The binder covers a largely hydrophobic surface on a TonB-dependent receptor from Flavobacteriales, formed by several helices and nearby loops and edged with charged side chains. All structures and outcomes here are computed predictions, untested by experiment.

Target sequence, possibly a single domain: MNKELDLFDILQNTTIGVIAIQSFILGYNAVTKDSKSKTISPHINHLFYVLPIVFENSSVETFISSRELYTAISKDKTLTLGLQELANKMSTQTFDSLNLGFNKGIFTLDKKSMRIGITEKYQNKSILNKMKIPDQYFGDIRKASFRLGNIFGRKDEKMLQLTLNIRF

Starting minibinder, 80 residues: MTMEEVLERALTAFLNGDKKTTREYVEQLKEFVRNGEEPTKEGTERATDKAVKKAEKAGMDKKTAKRKAYMLLAMLALLL

Structure prediction before any mutation:
Amino acid sequence: MNKELDLFDILQNTTIGVIAIQSFILGYNAVTKDSKSKTISPHINHLFYVLPIVFENSSVETFISSRELYTAISKDKTLTLGLQELANKMSTQTFDSLNLGFNKGIFTLDKKSMRIGITEKYQNKSILNKMKIPDQYFGDIRKASFRLGNIFGRKDEKMLQLTLNIRF
Amino acid sequence: MTMEEVLERALTAFLNGDKKTTREYVEQLKEFVRNGEEPTKEGTERATDKAVKKAEKAGMDKKTAKRKAYMLLAMLALLL
Repeated sequence: MNKELDLFDILQNTTIGVIAIQSFILGYNAVTKDSKSKTISPHINHLFYVLPIVFENSSVETFISSRELYTAISKDKTLTLGLQELANKMSTQTFDSLNLGFNKGIFTLDKKSMRIGITEKYQNKSILNKMKIPDQYFGDIRKASFRLGNIFGRKDEKMLQLTLNIRF
Repeated sequence: MTMEEVLERALTAFLNGDKKTTREYVEQLKEFVRNGEEPTKEGTERATDKAVKKAEKAGMDKKTAKRKAYMLLAMLALLL
């Protein structure tokens, strides 16, 4: 039981979570846009796998393409064997990040489809721009999250579930 | 005090581990934002450089000081 979590420690983790989830959704939307139909944002169930993958595997942050990332996570038995359980354990962090992003006007919810999008203000703008943070800070987590979004947006859900050993 | 000066003090307190003082200066930053002010790139860079230099004099590694400073700035991007 976490009875002594400090407010700044919680906000620090939640801040990183918002950064990662924003980048994931933008990456997801970028590849669903290629069909010339309206962008289809990820279902909220997809978002519970962002933090477990990006926070737990520091090597994920060094990949230069979505194909390299997909190959690496697909072959990583340590990751895939425990991913569902870790996503469940981290669900509070994901909810906290989503709630903060909703409250700050970053994320949108379509209650009919349960899909999570990005507000117009943040489509082309990182939250890091408000404080003029240099790109090299948080760049690895943003890149990894964006590429993970590309993967989830391109792949069939059944293939993702089999490959990553998860259940949406 | 200017917004830049308050930001430097918030960063300095944060790098010192003084969470109470950090929160107090963050509340002052919120007041500047409520009054229509925004941080500038140059002002933020100056405030960060000053806070990092103070942390270095106190024995903190520069890379560590910068990482912590930019963590507070990221938190402020969501708080302000």

The binder's fourth helix supplies most of the interface. Each mutant is built on and compared with the reference, the best design so far, which is initially this starting sequence.

## Mutant 1: T22V/K41E/M75Q

The binder with T22V/K41E/M75Q is predicted to underperform the reference. In helix 4, Met75 lies against target Phe8, Leu11, Gln12 and Thr15. Gln75 hydrogen-bonds to the Phe8 backbone but loses Gln12 and Thr15. Binder positions 22 and 41 keep their respective partners, target Phe8 and Lys132, so reduced packing at 75 is the likeliest cost.

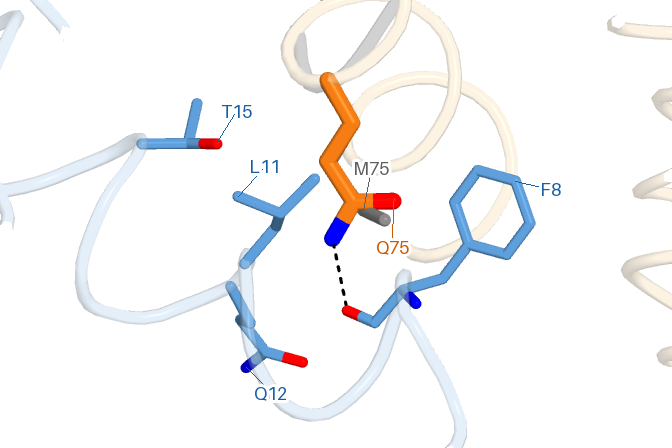
M75Q beside target Phe8, Leu11, Gln12 and Thr15, with the old side chain gray, the new one orange and target residues blue. Only one of the repeated predictions is pictured each time, with dashes for its possible hydrogen bonds; only those that persist from model to model count as bonds in the text.

## Mutant 2: F14Y/A74F

Following F14Y/A74F, the modelled complex shows severely impaired binding. In the reference, Phe14 of helix 1 grazes target Gln12, and Ala74 of helix 4 sits against target Phe138. The mutant cannot be placed reliably. A ring may not fit where alanine's methyl group sits, though neither swap is isolated.

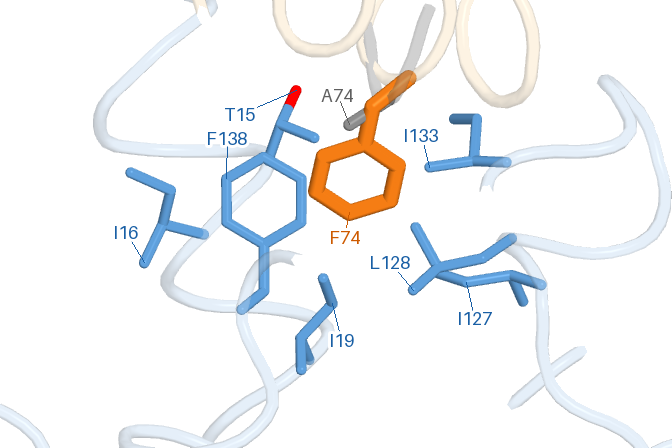
A74F among target Thr15, Ile16, Ile19, Leu128 and Phe138.

## Mutant 3: L73R/L79Y/L80V

With L73R/L79Y/L80V, predicted association deteriorates. Binder Leu73 contacts target Met131 and Ile133; arginine keeps Ile133 but trades the Met131 packing for hydrogen bonds to the target backbone at Met131 and Lys132. Binder Tyr79 adds target Leu100 to Leu11, and terminal Val80 forms a backbone hydrogen bond with target Lys130. These bonds may not repay the cost of taking polar groups out of water.

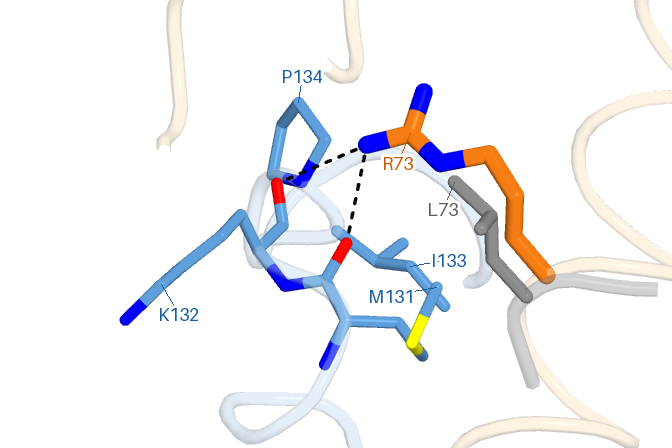
L73R beside target Met131, Lys132, Ile133 and Pro134.

## Mutant 4: F14I/R23S/A74V

The computed verdict on F14I/R23S/A74V is strongly destabilizing for binding. No dependable bound arrangement emerges. Binder Phe14 and Arg23 only brush the target in the reference, so suspicion falls on position 74, where even valine may crowd target Phe138.

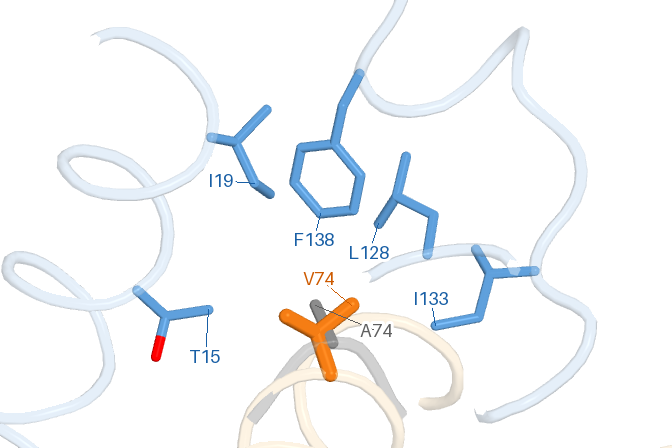
A74V among target Thr15, Ile19, Leu128, Ile133 and Phe138.

## Mutant 5: T40I/Y70H/L78Y

The binder with T40I/Y70H/L78Y is expected to bind less well than the reference. Binder Tyr70 spans target Ile133, Pro134 and Tyr137, whereas histidine keeps only Tyr137. Binder Tyr78 retains leucine's contacts with target Thr15, Val18, Leu100 and Ile127 and adds packing against Lys104. Loop position 40 stays peripheral, while binder Leu73 loses target Met131. A hydroxyl in the mostly nonpolar pocket around position 78 may be costly, but the swaps cannot be separated.

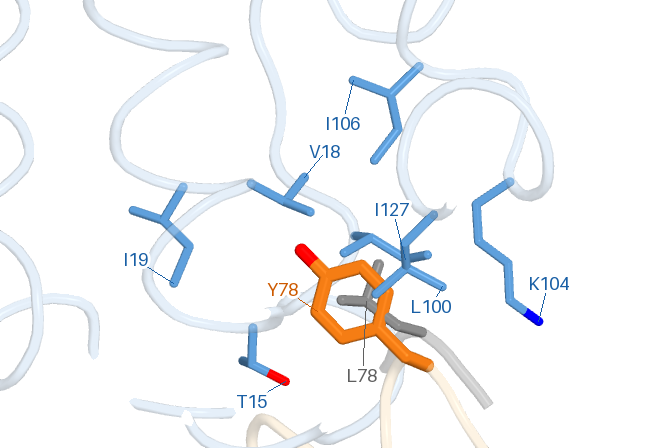
L78Y among target Thr15, Val18, Leu100, Lys104 and Ile127.

## Mutant 6: K41E/L78F/L79E

Following K41E/L78F/L79E, predicted binding is about unchanged, and the reference stays. Binder Phe78 fills leucine's pocket and also reaches target Ile106, suggesting room for a nonpolar ring. The glutamates at 41 and 79 still touch target Lys132 and Leu11, respectively. Gains and losses could be cancelling.

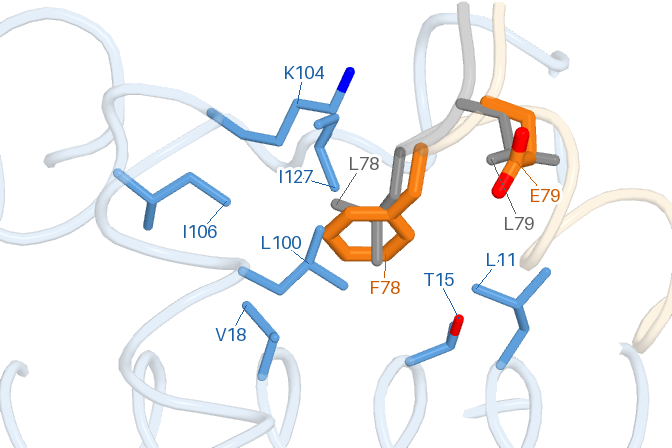
L78F/L79E beside target Leu11, Val18, Leu100, Ile106 and Ile127.

## Mutant 7: K19R/M71Q/L80D

With K19R/M71Q/L80D, modelled association deteriorates sharply. In helix 4, Met71 rests on target Gln12, Ile16 and Phe138; glutamine hydrogen-bonds to Gln12 but loses Phe138. Binder Arg19 preserves the salt bridge to target Asp6, Asp80 makes little contact, and Leu78 loses target Val18. Placing an amide in methionine's hydrophobic surroundings plausibly contributes.

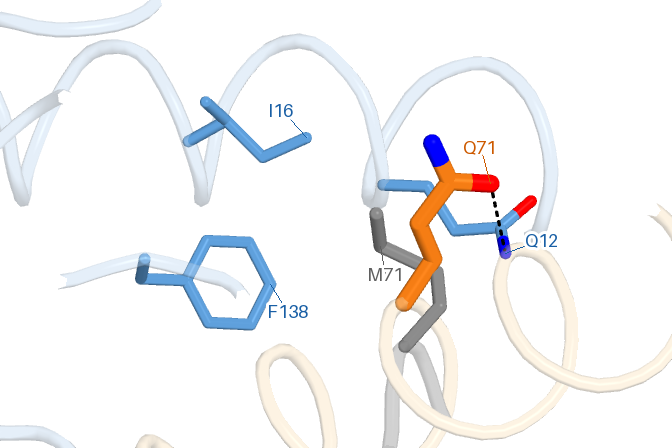
M71Q beside target Gln12, Ile16 and Phe138.

## Mutant 8: M71Y/M75H

For M71Y/M75H, the prediction is a large destabilization of binding. Binder Tyr71 exchanges target Gln12 for Ile10. His75 leaves all of methionine's partners for target Leu5, Leu7 and Ile10, and binder Leu79 loses target Leu11. Rigid rings seem unable to follow this target helix as the flexible methionines do.

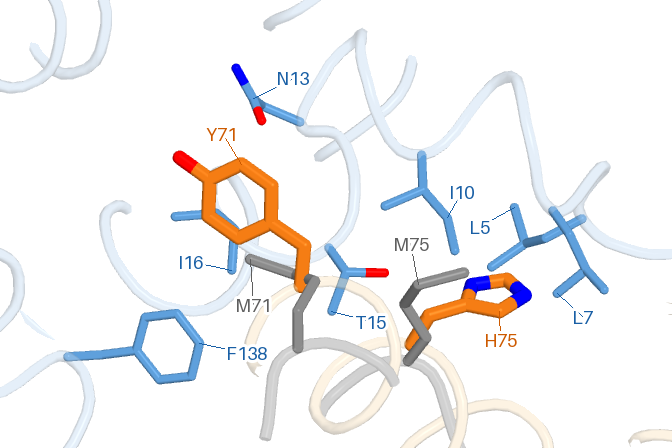
M71Y/M75H beside target Leu5, Leu7, Ile10, Ile16 and Phe138.

## Mutant 9: Y70T/M75L

The binder with Y70T/M75L falls far below the reference in predicted binding. Its Thr70 gives up target Ile133 and Pro134 while gaining Phe138, which binder Met71 loses. Leu75 holds target Phe8 and Leu11 but misses Gln12 and Thr15, suggesting that hydrophobicity without methionine's reach is insufficient.

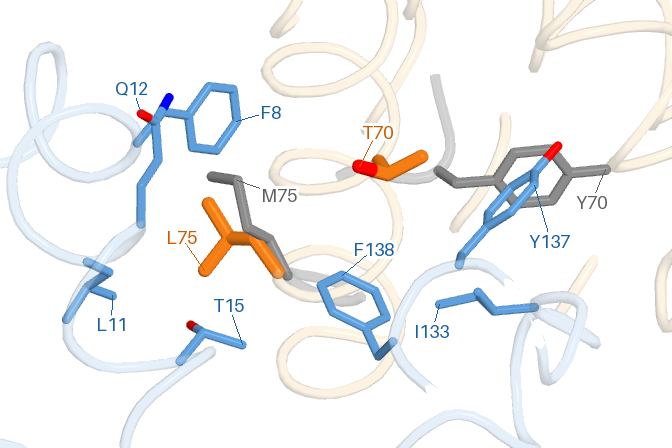
Y70T/M75L beside target Phe8, Leu11, Gln12, Thr15, Tyr137 and Phe138.

## Mutant 10: F14W/Y70H

Following F14W/Y70H, the complex shows improved predicted binding, and both swaps enter the reference. Where binder Phe14 only grazed target Gln12, the larger tryptophan ring lies against both Phe8 and Gln12. Binder Met71 gains target Thr15. His70 again keeps only target Tyr137, so Trp14 is the more plausible source of the gain, although it is not tested alone.

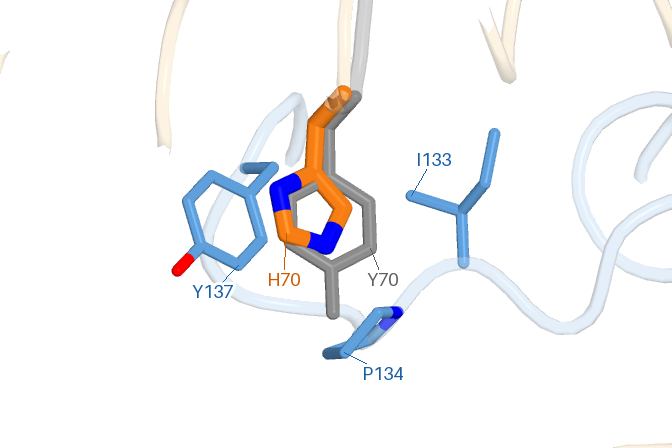
Y70H beside target Ile133, Pro134 and Tyr137.

## Mutant 11: T22M/T44F/L79I

With T22M/T44F/L79I, association is predicted to weaken. Binder Met22 keeps target Phe8, Ile79 adds Phe8 to Leu11, and Phe44 in helix 3 firms up a marginal contact with target Met131. However, binder Trp14 loses target Phe8 and Gln12, and binder Lys19 also loses Phe8. The new side chains near that ring may displace better partners.

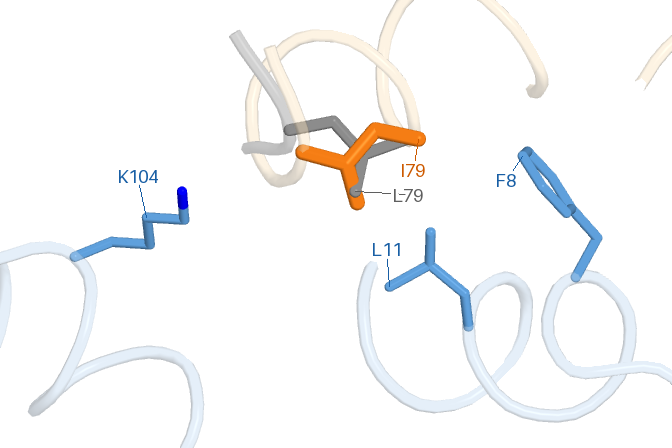
L79I beside target Phe8, Leu11 and Lys104.

## Mutant 12: H70W/M75I/L79E

The computed verdict on H70W/M75I/L79E is destabilizing for binding. Binder Trp70 recovers target Ile133 and Pro134, and Glu79 keeps target Leu11, but Ile75 loses target Phe8 and Thr15. Binder Trp14 and Met71 also shed contacts. A shorter, branched residue at 75 may loosen the surrounding packing.

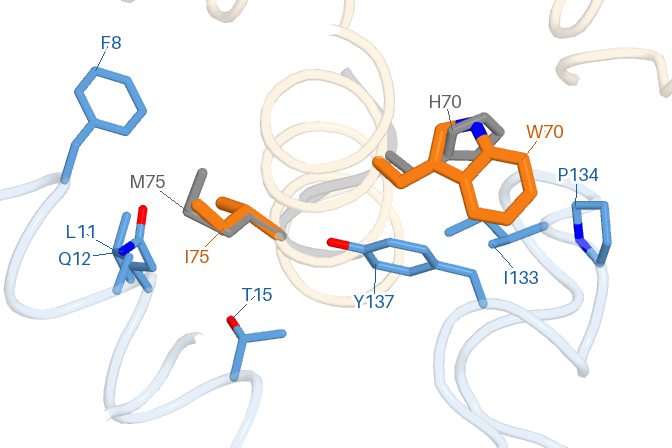
H70W/M75I beside target Phe8, Leu11, Gln12, Thr15, Ile133, Pro134 and Tyr137.

## Mutant 13: A74F/L79E

The binder with A74F/L79E is predicted to trail the reference by a wide margin, with no trustworthy placement on the target. Since Glu79 is compatible with contacting target Leu11 in mutants 6 and 12, bulk at 74, facing target Phe138, is the likelier problem.

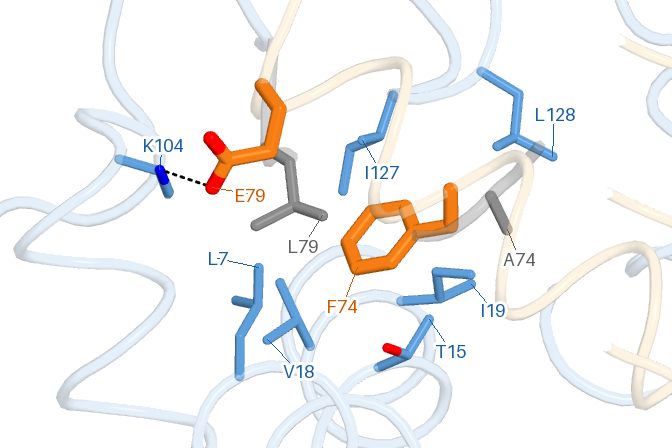
A74F/L79E beside target Thr15, Val18, Ile19, Lys104, Ile127 and Leu128.

## Mutant 14: M1P/K19Y/V26I

Following M1P/K19Y/V26I, modelled binding improves, and this mutant becomes the reference. In helix 2, Tyr19 gives up lysine's salt bridges to target Asp6 and Asp9 and lies across Glu4, Leu5 and Phe8. Binder Ile26 reaches target Phe8, which valine did not, and binder Arg23 gains a salt bridge to target Glu4. Position 1 has no persistent contact before or after. Fuller burial of Phe8 may explain the combined gain.

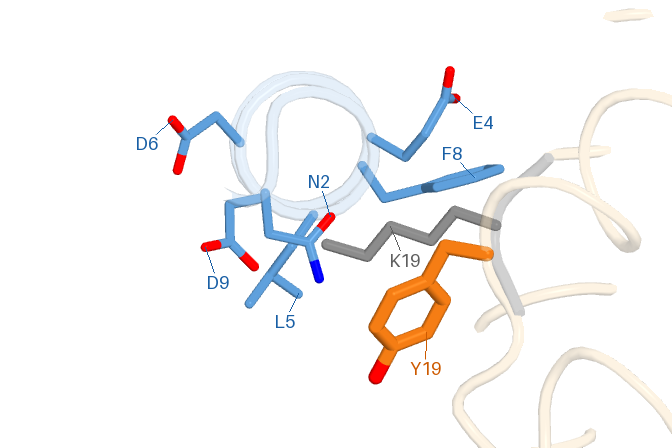
K19Y beside target Glu4, Leu5, Asp6, Phe8 and Asp9.

## Mutant 15: M75Y/L76Q

With M75Y/L76Q, predicted association deteriorates greatly. The bound arrangement is too uncertain to show why. Tyrosine may overfill binder Met75's place on the target helix, while glutamine puts a polar group where binder Leu76 touched target Met131.

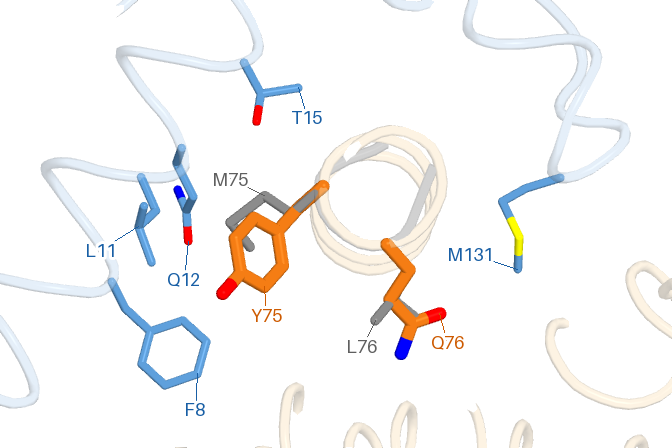
M75Y/L76Q beside target Phe8, Leu11, Gln12, Thr15 and Met131.

## What the predictions favor

The best design is mutant 14, carrying M1P/F14W/K19Y/V26I/Y70H. It is predicted to bind far better than the start, with a confidently modelled interface.

Final sequence: PTMEEVLERALTAWLNGDYKTTREYIEQLKEFVRNGEEPTKEGTERATDKAVKKAEKAGMDKKTAKRKAHMLLAMLALLL

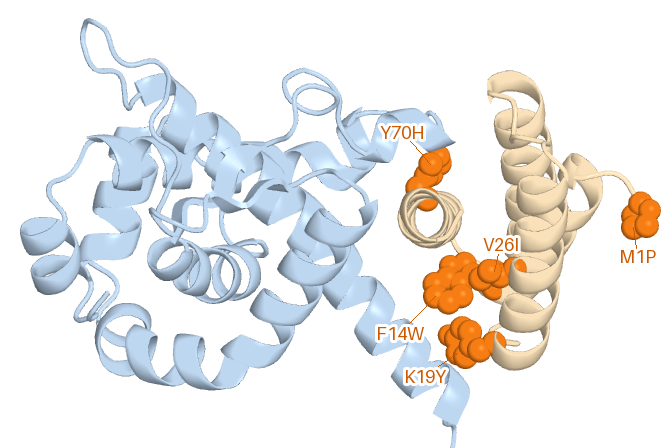
The final complex, with the target pale blue, the binder pale orange and side chains that differ from the start as orange spheres.

The predictions favor preserving the hydrophobic face of binder helix 4: flexible Met71 and Met75 along the target helix, small Ala74 against target Phe138, and Leu73 and Leu76 against target Met131. Binder position 78 appears to accept leucine or phenylalanine, and positions 41, 70 and 79 allow some variation.

Both predicted gains accompany added packing around target Phe8, finally supplied by aromatic Trp14 and Tyr19 and aliphatic Ile26 on the binder, with its Arg23 pairing with target Glu4 nearby. Because swaps come in groups, these preferences remain inferences. They argue against enlarging position 74, replacing Met71 or Met75 with polar or aromatic residues, branching at 75, and trading nonpolar packing for hydrogen bonds.